# Nanobody mutations against a Micromonospora sigma factor

Target, a sigma factor from Micromonospora: MDGAEPAFEEFVRARWTSPVRYGYVLTGSPHDAADLAQEALARLGSAWPRVVRRDNPDAYVRTTMARLHISW

Starting nanobody, numbered sequentially: QVQLQESGGGLVQPGGSLRLSCAASGFTLSMYNTGWFRQAPGKEREFVAASYFLDRSTNYADSVKGRFTISTDNAKNTVYLQMNSLNSGDTAVYYCAAQNFLRSGPFDESTVRYWGQGTQVTVSS

Structure prediction before any mutation:
Amino acid sequence: MDGAEPAFEEFVRARWTSPVRYGYVLTGSPHDAADLAQEALARLGSAWPRVVRRDNPDAYVRTTMARLHISW
Amino acid sequence: QVQLQESGGGLVQPGGSLRLSCAASGFTLSMYNTGWFRQAPGKEREFVAASYFLDRSTNYADSVKGRFTISTDNAKNTVYLQMNSLNSGDTAVYYCAAQNFLRSGPFDESTVRYWGQGTQVTVSS
Repeated sequence: MDGAEPAFEEFVRARWTSPVRYGYVLTGSPHDAADLAQEALARLGSAWPRVVRRDNPDAYVRTTMARLHISW
Repeated sequence: QVQLQESGGGLVQPGGSLRLSCAASGFTLSMYNTGWFRQAPGKEREFVAASYFLDRSTNYADSVKGRFTISTDNAKNTVYLQMNSLNSGDTAVYYCAAQNFLRSGPFDESTVRYWGQGTQVTVSS
């Protein structure tokens, strides 16, 4: 899917601060927190139809960030 | 494979118009701050225009304000630069750029995540 769904974009605009704060907790760096949060939100975008119907998007982002951080 | 691909460049007479397109593949462009830079022969690459994801605001270099308009078509994963009232000072290679929307600060070369390959615009009589 090349374009983002409007509901996904509105979710991101409404909820972006939480992933950034969590990224700060994980990394201690505003630069790294922003990059970590961006990557996790991008992955949510690819999974959005499944996650919004069957799961919790906020929890998905947090779990993804924790897993990405361990890998970095 | 992440890619930005510009198109729409060419030769145009002074006072004319062109619309540049920049299509993204491998990522969702609408979730990035997007922009255009240009580089004239013998000069450094300079900022032209930007569109910001969070507040949907736009910003333009003083030299192009009122003449150029940045816009997006999210369904096509594409950003555009409409260029009107072109003059010889607009002759340059134009580059599409994408920046993580969560990076603070001005849209500049140090914060660009993805660059396009460039498309030539030539304004001559």

Nothing here was measured; all structures and outcomes were computed.

1. Leu29Ile changed a binder CDR1 residue that had no lasting contact with the target. Modeling suggested that the binder retained its affinity. Isoleucine made no lasting contact either, which probably explained the tie, and the starting nanobody remained the running best.

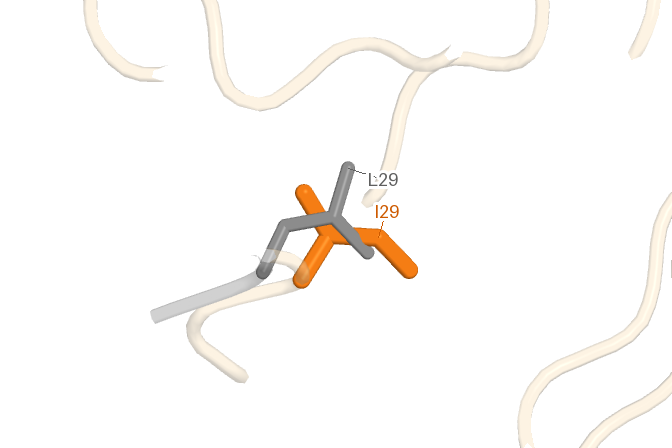
Leu29Ile, with the old side chain in gray and the new in orange; target residues, blue elsewhere, are too distant to appear. Dashes in these pictures mark polar contacts in a single prediction; the text counts only contacts that most of the models share.

2. Phe101Arg replaced a CDR3 ring that lay against target Val12, Trp16, Gln38 and Leu41. The mutation compromised predicted affinity. No reliable pose emerged, but a charged side chain plausibly suited this largely nonpolar patch poorly.

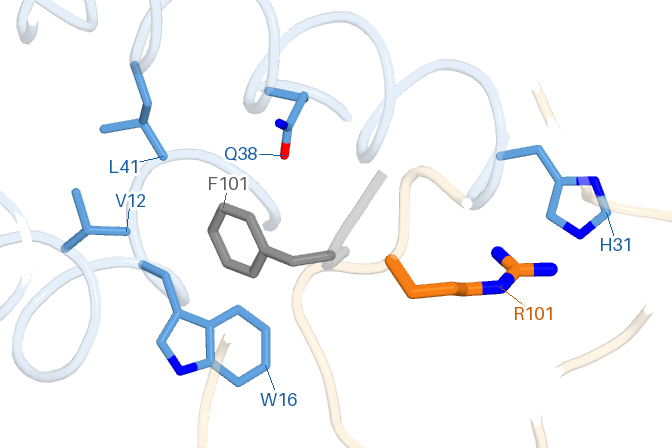
Phe101Arg with target Val12, Trp16, His31, Gln38 and Leu41.

3. Phe53Lys altered a CDR2 residue that touched target Glu9, Val12 and Arg13 and hydrogen-bonded to Arg13 through its backbone. The binder was predicted to bind less readily. Lysine kept only the backbone bond, and binder Ser30 and Arg103 lost their bonds to target Glu9 and Asp35, respectively. A positive charge beside Arg13 may have been unfavorable.

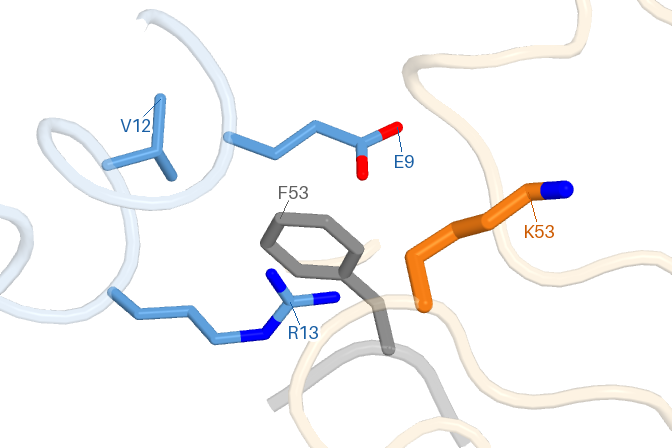
Phe53Lys with target Glu9, Val12 and Arg13.

4. Ser30Ile, Tyr32Phe, Arg56Gln and Gln99Arg came together. In CDR1, Ser30 had hydrogen-bonded to target Glu9 and Tyr32 had grazed Gln38. Arg56 in CDR2 had formed a salt bridge with target Glu10 while lying against Arg13, and Gln99 in CDR3 had no stable contact. Predicted binding went up, and this design became the running best. Ile30 packed against target Phe8 and Glu9, while Gln56 still touched Arg13. Added nonpolar contact and relief of charge repulsion may have outweighed the lost salt bridges of binder residues 56 and 103, though no mutation was tested alone.

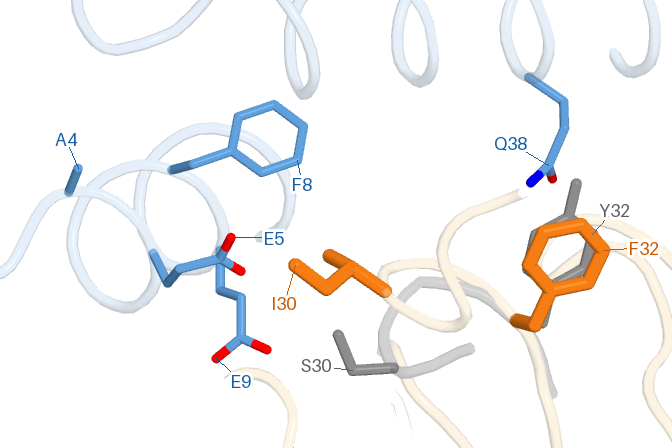
Ser30Ile and Tyr32Phe with target Phe8, Glu9 and Gln38.

5. Ile30Ser and Phe32Tyr restored two starting residues, alongside Thr34Val and Gln56Gly. Ile30 had touched target Phe8 and Glu9, Phe32 had grazed Gln38, and Gln56 had touched Arg13; Thr34 in CDR1 had no steady partner. Binding was expected to decrease relative to the running best. Ser30 regained its Glu9 bond and Tyr32 leaned on Gln38, but Gly56 held no contact. Lost packing at positions 30 and 56 was a possible cause.

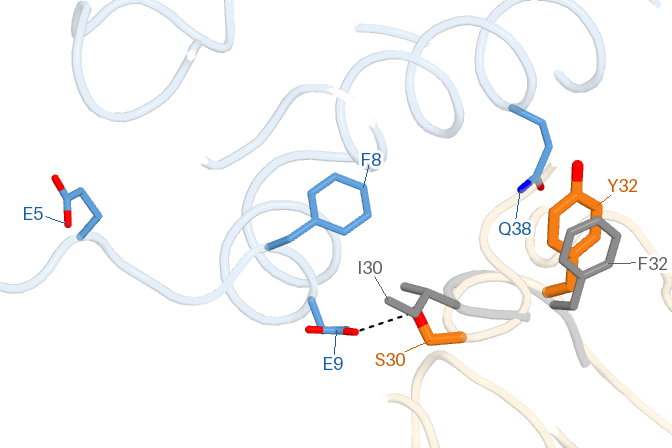
Ile30Ser and Phe32Tyr with target Phe8, Glu9 and Gln38.

6. Phe53Arg, Asn100Gly, Phe101Val and Leu102Tyr changed the CDR2 ring beside target Arg13 and a CDR3 stretch covering target Val12, Trp16, Val20, Ala34, Gln38 and Leu41. Modeling suggested that the binder lost much of its affinity. It could not be placed with confidence, so the loss could not be traced to particular contacts.

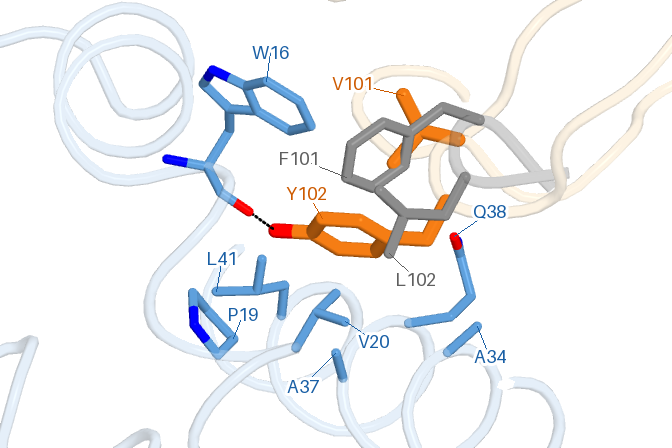
Leu102Tyr and Phe101Val with target Trp16, Val20, Gln38 and Leu41.

7. Met31Gly, Phe53Ala, Asn100Gly and Phe101Pro were combined. Met31 in CDR1 had rested on target Phe8, Val12, Leu41 and Ala42, and the others on a surface including Arg13, Trp16 and Gln38. Predicted affinity was severely compromised. The pose was uncertain; stripping side chains from all three loops probably removed packing and altered their shape.

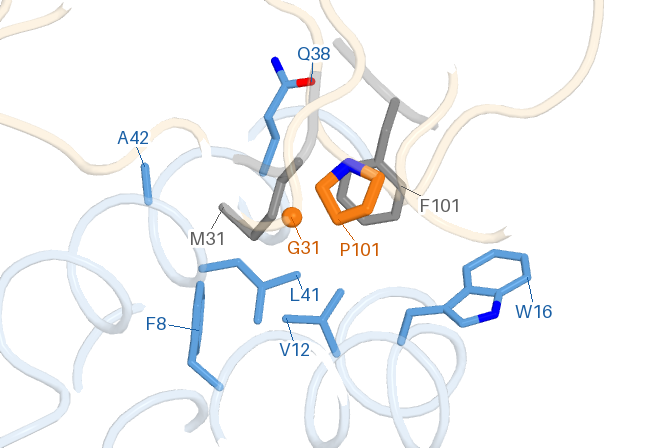
Phe101Pro and Met31Gly with target Phe8, Val12, Trp16 and Leu41.

8. Phe53Ile, Leu54Ile, Phe101Tyr and Leu102Val exchanged two rings that touched target Val12 and two leucines that touched target Trp16. The binder was predicted to bind far less readily. No dependable pose was found. Since these mutations broadly preserved hydrophobicity, side-chain shape or the added hydroxyl may have mattered.

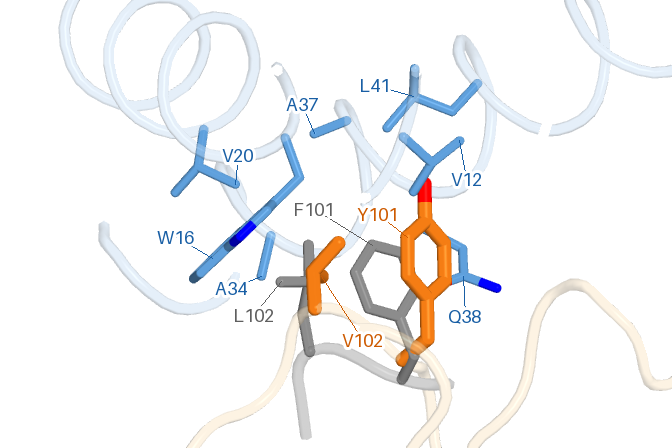
Phe101Tyr and Leu102Val with target Val12, Trp16, Val20 and Gln38.

9. Phe53Ser removed the CDR2 ring from target Glu9, Val12 and Arg13. Predicted binding went up, and the mutation was carried forward. Serine kept the backbone bond to Arg13. Binder Asn100 gained a hydrogen bond to the target's Ala34 backbone and Arg103 gained one to His31, while Phe101 lost its Trp16 contact and Gln38 bond. The ring was apparently dispensable, and a small neutral residue may have let CDR3 settle differently.

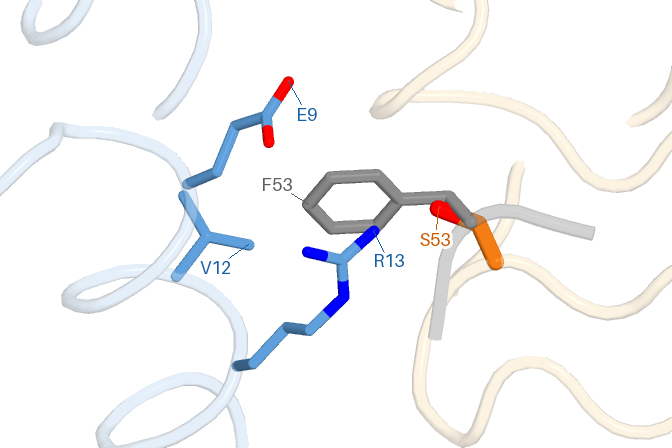
Phe53Ser with target Glu9, Val12 and Arg13.

10. Asn100Glu changed a CDR3 residue that hydrogen-bonded to target Asp35 and the Ala34 backbone and touched Gln38. Binding was expected to decrease relative to the running best. Glutamate retained only the Gln38 contact, binder Arg103 left target His31, and binder Arg113 lost a hydrogen bond to Gln38. Likely causes were repulsion from Asp35 and the loss of a hydrogen-bond donor.

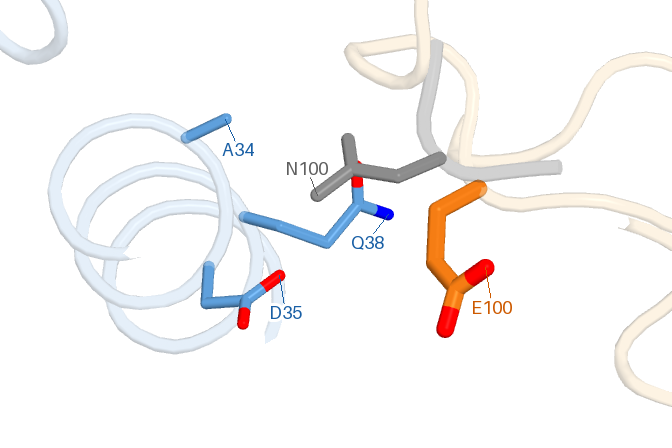
Asn100Glu with target Ala34, Asp35 and Gln38.

11. Ile30Ser, Gln56Gly, Phe101Arg and Leu102Phe were introduced together. The first two positions had touched target Phe8, Glu9 and Arg13, and the CDR3 pair had covered the patch around Val12, Trp16 and Leu41. Modeling suggested a large loss of affinity. No trustworthy pose resulted. Arg101, unfavorable alone in design 2, probably contributed.

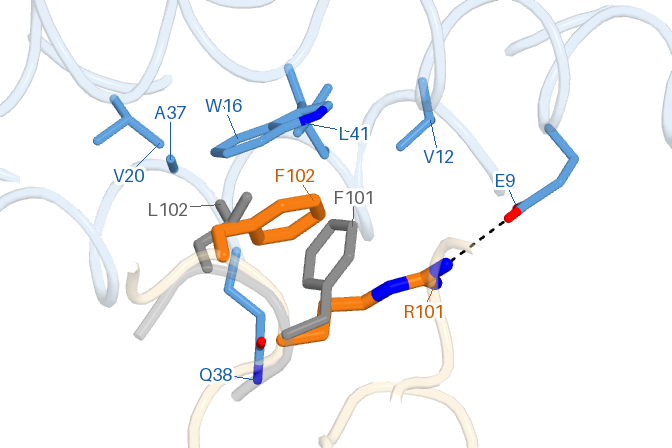
Leu102Phe and Phe101Arg with target Val12, Trp16, Val20 and Leu41.

12. Asn100Gly removed the CDR3 side chain lying against target Ala34, Asp35 and Gln38. The mutation severely compromised predicted affinity. Glycine only brushed Gln38, and binder Arg113 again lost its bond to that residue. Missing contacts and a more flexible loop were both plausible reasons.

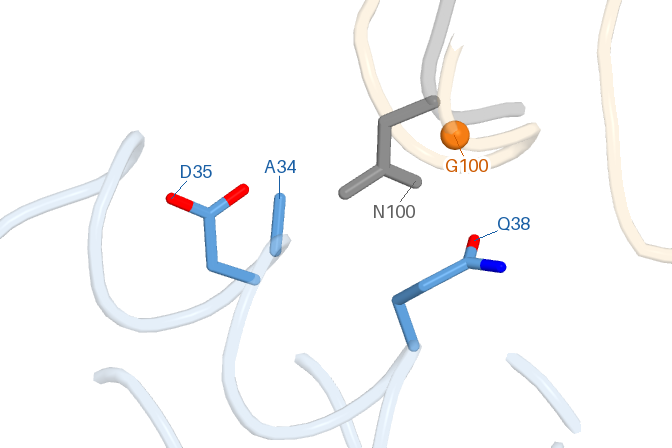
Asn100Gly with target Ala34, Asp35 and Gln38.

13. Ile30Ser, Asn100Phe, Leu102Phe and Arg103Ser replaced residues whose target partners included Phe8, Asp35, Trp16 and His31, respectively. The binder was predicted to bind much less readily. Its pose shifted: Phe100 lay on Ala34, Asp35 and Gln38, and Phe102 on Trp16 and Val20, but neither serine held a contact. Binder Met31 also left Leu41, and Leu54 left Trp16. The bulkier rings may have displaced the loops.

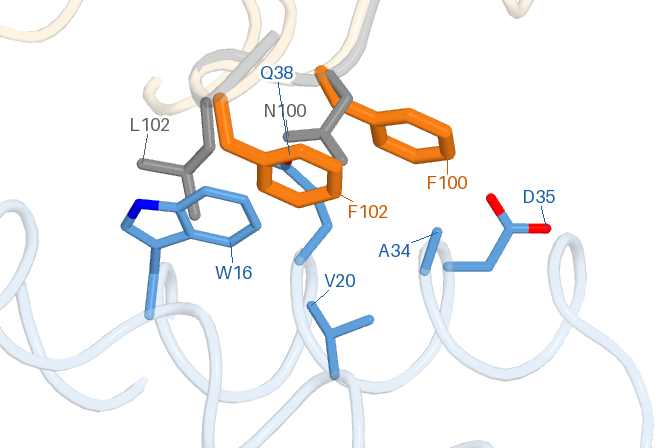
Leu102Phe and Asn100Phe, with the old binder laid onto the new pose, beside target Trp16, Val20, Asp35 and Gln38.

14. Leu29Ile, Ile30Ser, Gln56Gly and Asn100Gly were combined. Leu29 had no stable partner, while the others had contacted target Phe8, Glu9, Arg13, Ala34, Asp35 and Gln38. Predicted binding went down sharply. Only glancing contacts with Glu9 and Gln38 remained at the mutated positions, although binder Arg103 regained its salt bridge to Asp35. Given design 12, Gly100 could have explained much of the loss.

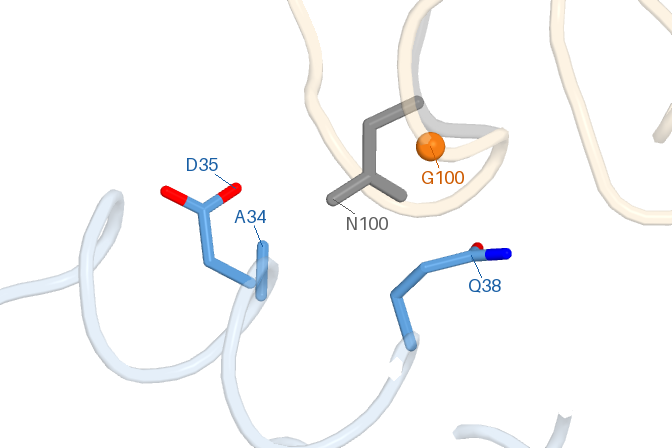
Asn100Gly beside target Ala34, Asp35 and Gln38.

15. Phe101Tyr added a hydroxyl to the CDR3 ring that touched target Val12, Gln38 and Leu41. Binding was expected to decrease greatly relative to the running best. Tyrosine touched only Val12, binder Ile30 came away from target Phe8 and Glu9, and Ser53 lost its Arg13 bond. The site seemed unable to accommodate a longer, more polar side chain without disturbing the other loops.

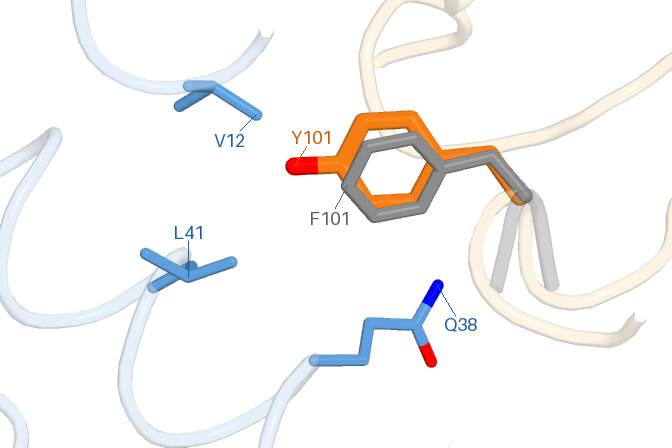
Phe101Tyr with target Val12, Gln38 and Leu41.

16. Asn100Ile put a branched hydrocarbon in place of the amide bonded to target Ala34 and Asp35. Modeling suggested that the binder lost much of its affinity. Isoleucine packed against Ala34, Asp35 and Gln38 without hydrogen bonds, and binder Arg113 lost its Gln38 bond. Filling the space was apparently insufficient on this polar part of the helix.

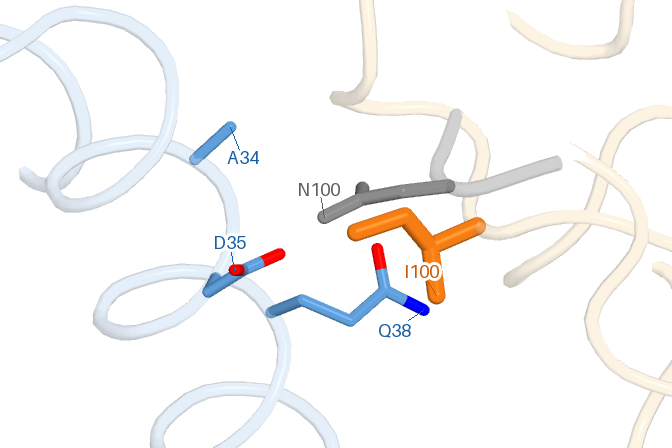
Asn100Ile with target Ala34, Asp35 and Gln38.

17. Ile30Ser, Gln56Arg, Phe101Arg and Gly105Asp came together. The first three positions had target partners including Phe8, Arg13 and Leu41, respectively; Gly105 in CDR3 had no lasting contact. Predicted affinity was severely compromised. The pose was unresolved, but charge in the nonpolar patch and renewed repulsion from Arg13 may both have played a part.

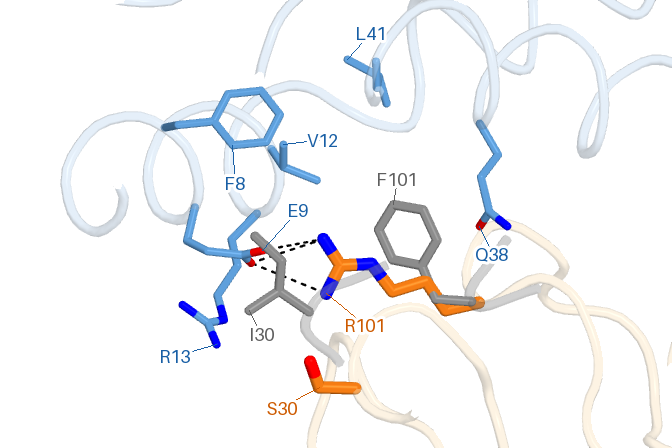
Phe101Arg and Ile30Ser with target Phe8, Glu9, Val12 and Leu41.

18. Ile30Asn placed a polar residue of similar size where CDR1 met target Phe8 and Glu9. The binder was predicted to bind less readily. Asparagine merely grazed Glu9, binder Ser53 and Gln56 lost contacts with target Arg13, and Phe101 left Leu41. This suggested that nonpolar packing at position 30 helped seat the other loops.

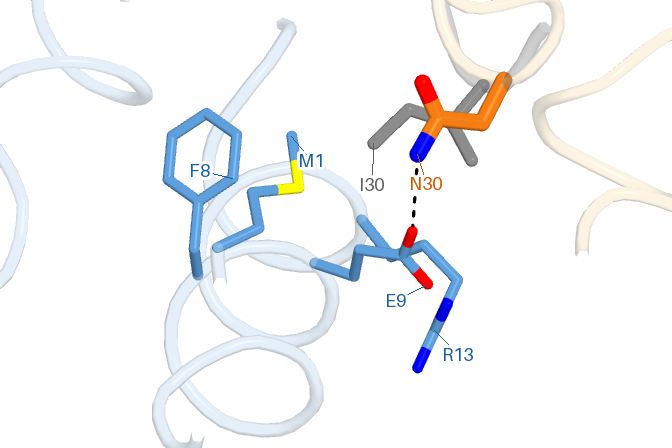
Ile30Asn with target Met1, Phe8, Glu9 and Arg13.

19. Phe101Leu substituted a smaller aliphatic side chain for the ring on target Val12, Gln38 and Leu41. Predicted binding went up, making this design the running best. Leu101 and Leu102 made backbone hydrogen bonds to Gln38, and Leu54 gained contact with target Arg13. However, Leu101 showed no steady packing, and Asn100 lost its bonds to Ala34 and Asp35. Leucine may have eased the backbone toward Gln38, but the contacts did not fully explain the gain.

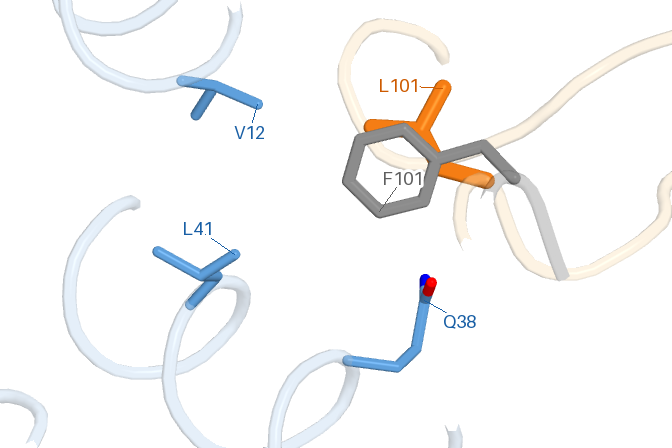
Phe101Leu with target Val12, Gln38 and Leu41.

Design 19 was the best overall and was predicted to bind far better than the start, in a confidently modeled pose. It carried Ser30Ile, Tyr32Phe, Phe53Ser, Arg56Gln, Gln99Arg and Phe101Leu.

Final nanobody: QVQLQESGGGLVQPGGSLRLSCAASGFTLIMFNTGWFRQAPGKEREFVAASYSLDQSTNYADSVKGRFTISTDNAKNTVYLQMNSLNSGDTAVYYCAARNLLRSGPFDESTVRYWGQGTQVTVSS

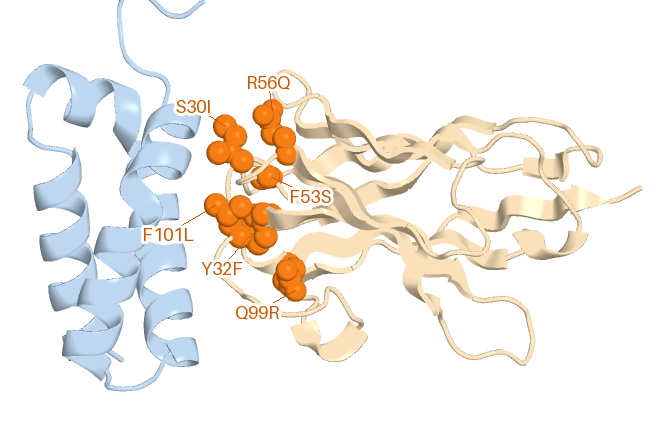
The final complex, with the target in pale blue, the binder in pale orange and the mutated side chains as orange spheres.

The predictions favored nonpolar CDR1 side chains, with Ile30 on target Phe8 and Glu9, and Met31 among Phe8, Val12, Leu41 and Ala42. Near target Arg13 they favored a neutral CDR2, with a small Ser53 beside Leu54 and Gln56. Binder Leu54 and Leu102 covered target Trp16, Arg103 touched His31, and framework Asn74 bonded to Glu9, though none of these four, nor Met31 or Gln56, was tested alone.

In CDR3, around target Gln38, the predictions favored a small polar amide at position 100 and a hydrocarbon side chain at 101, with leucine ahead of phenylalanine. They argued against asparagine at 30, lysine at 53, glutamate, glycine or isoleucine at 100, arginine or tyrosine at 101, and replacing several of the contacting CDR3 residues at once.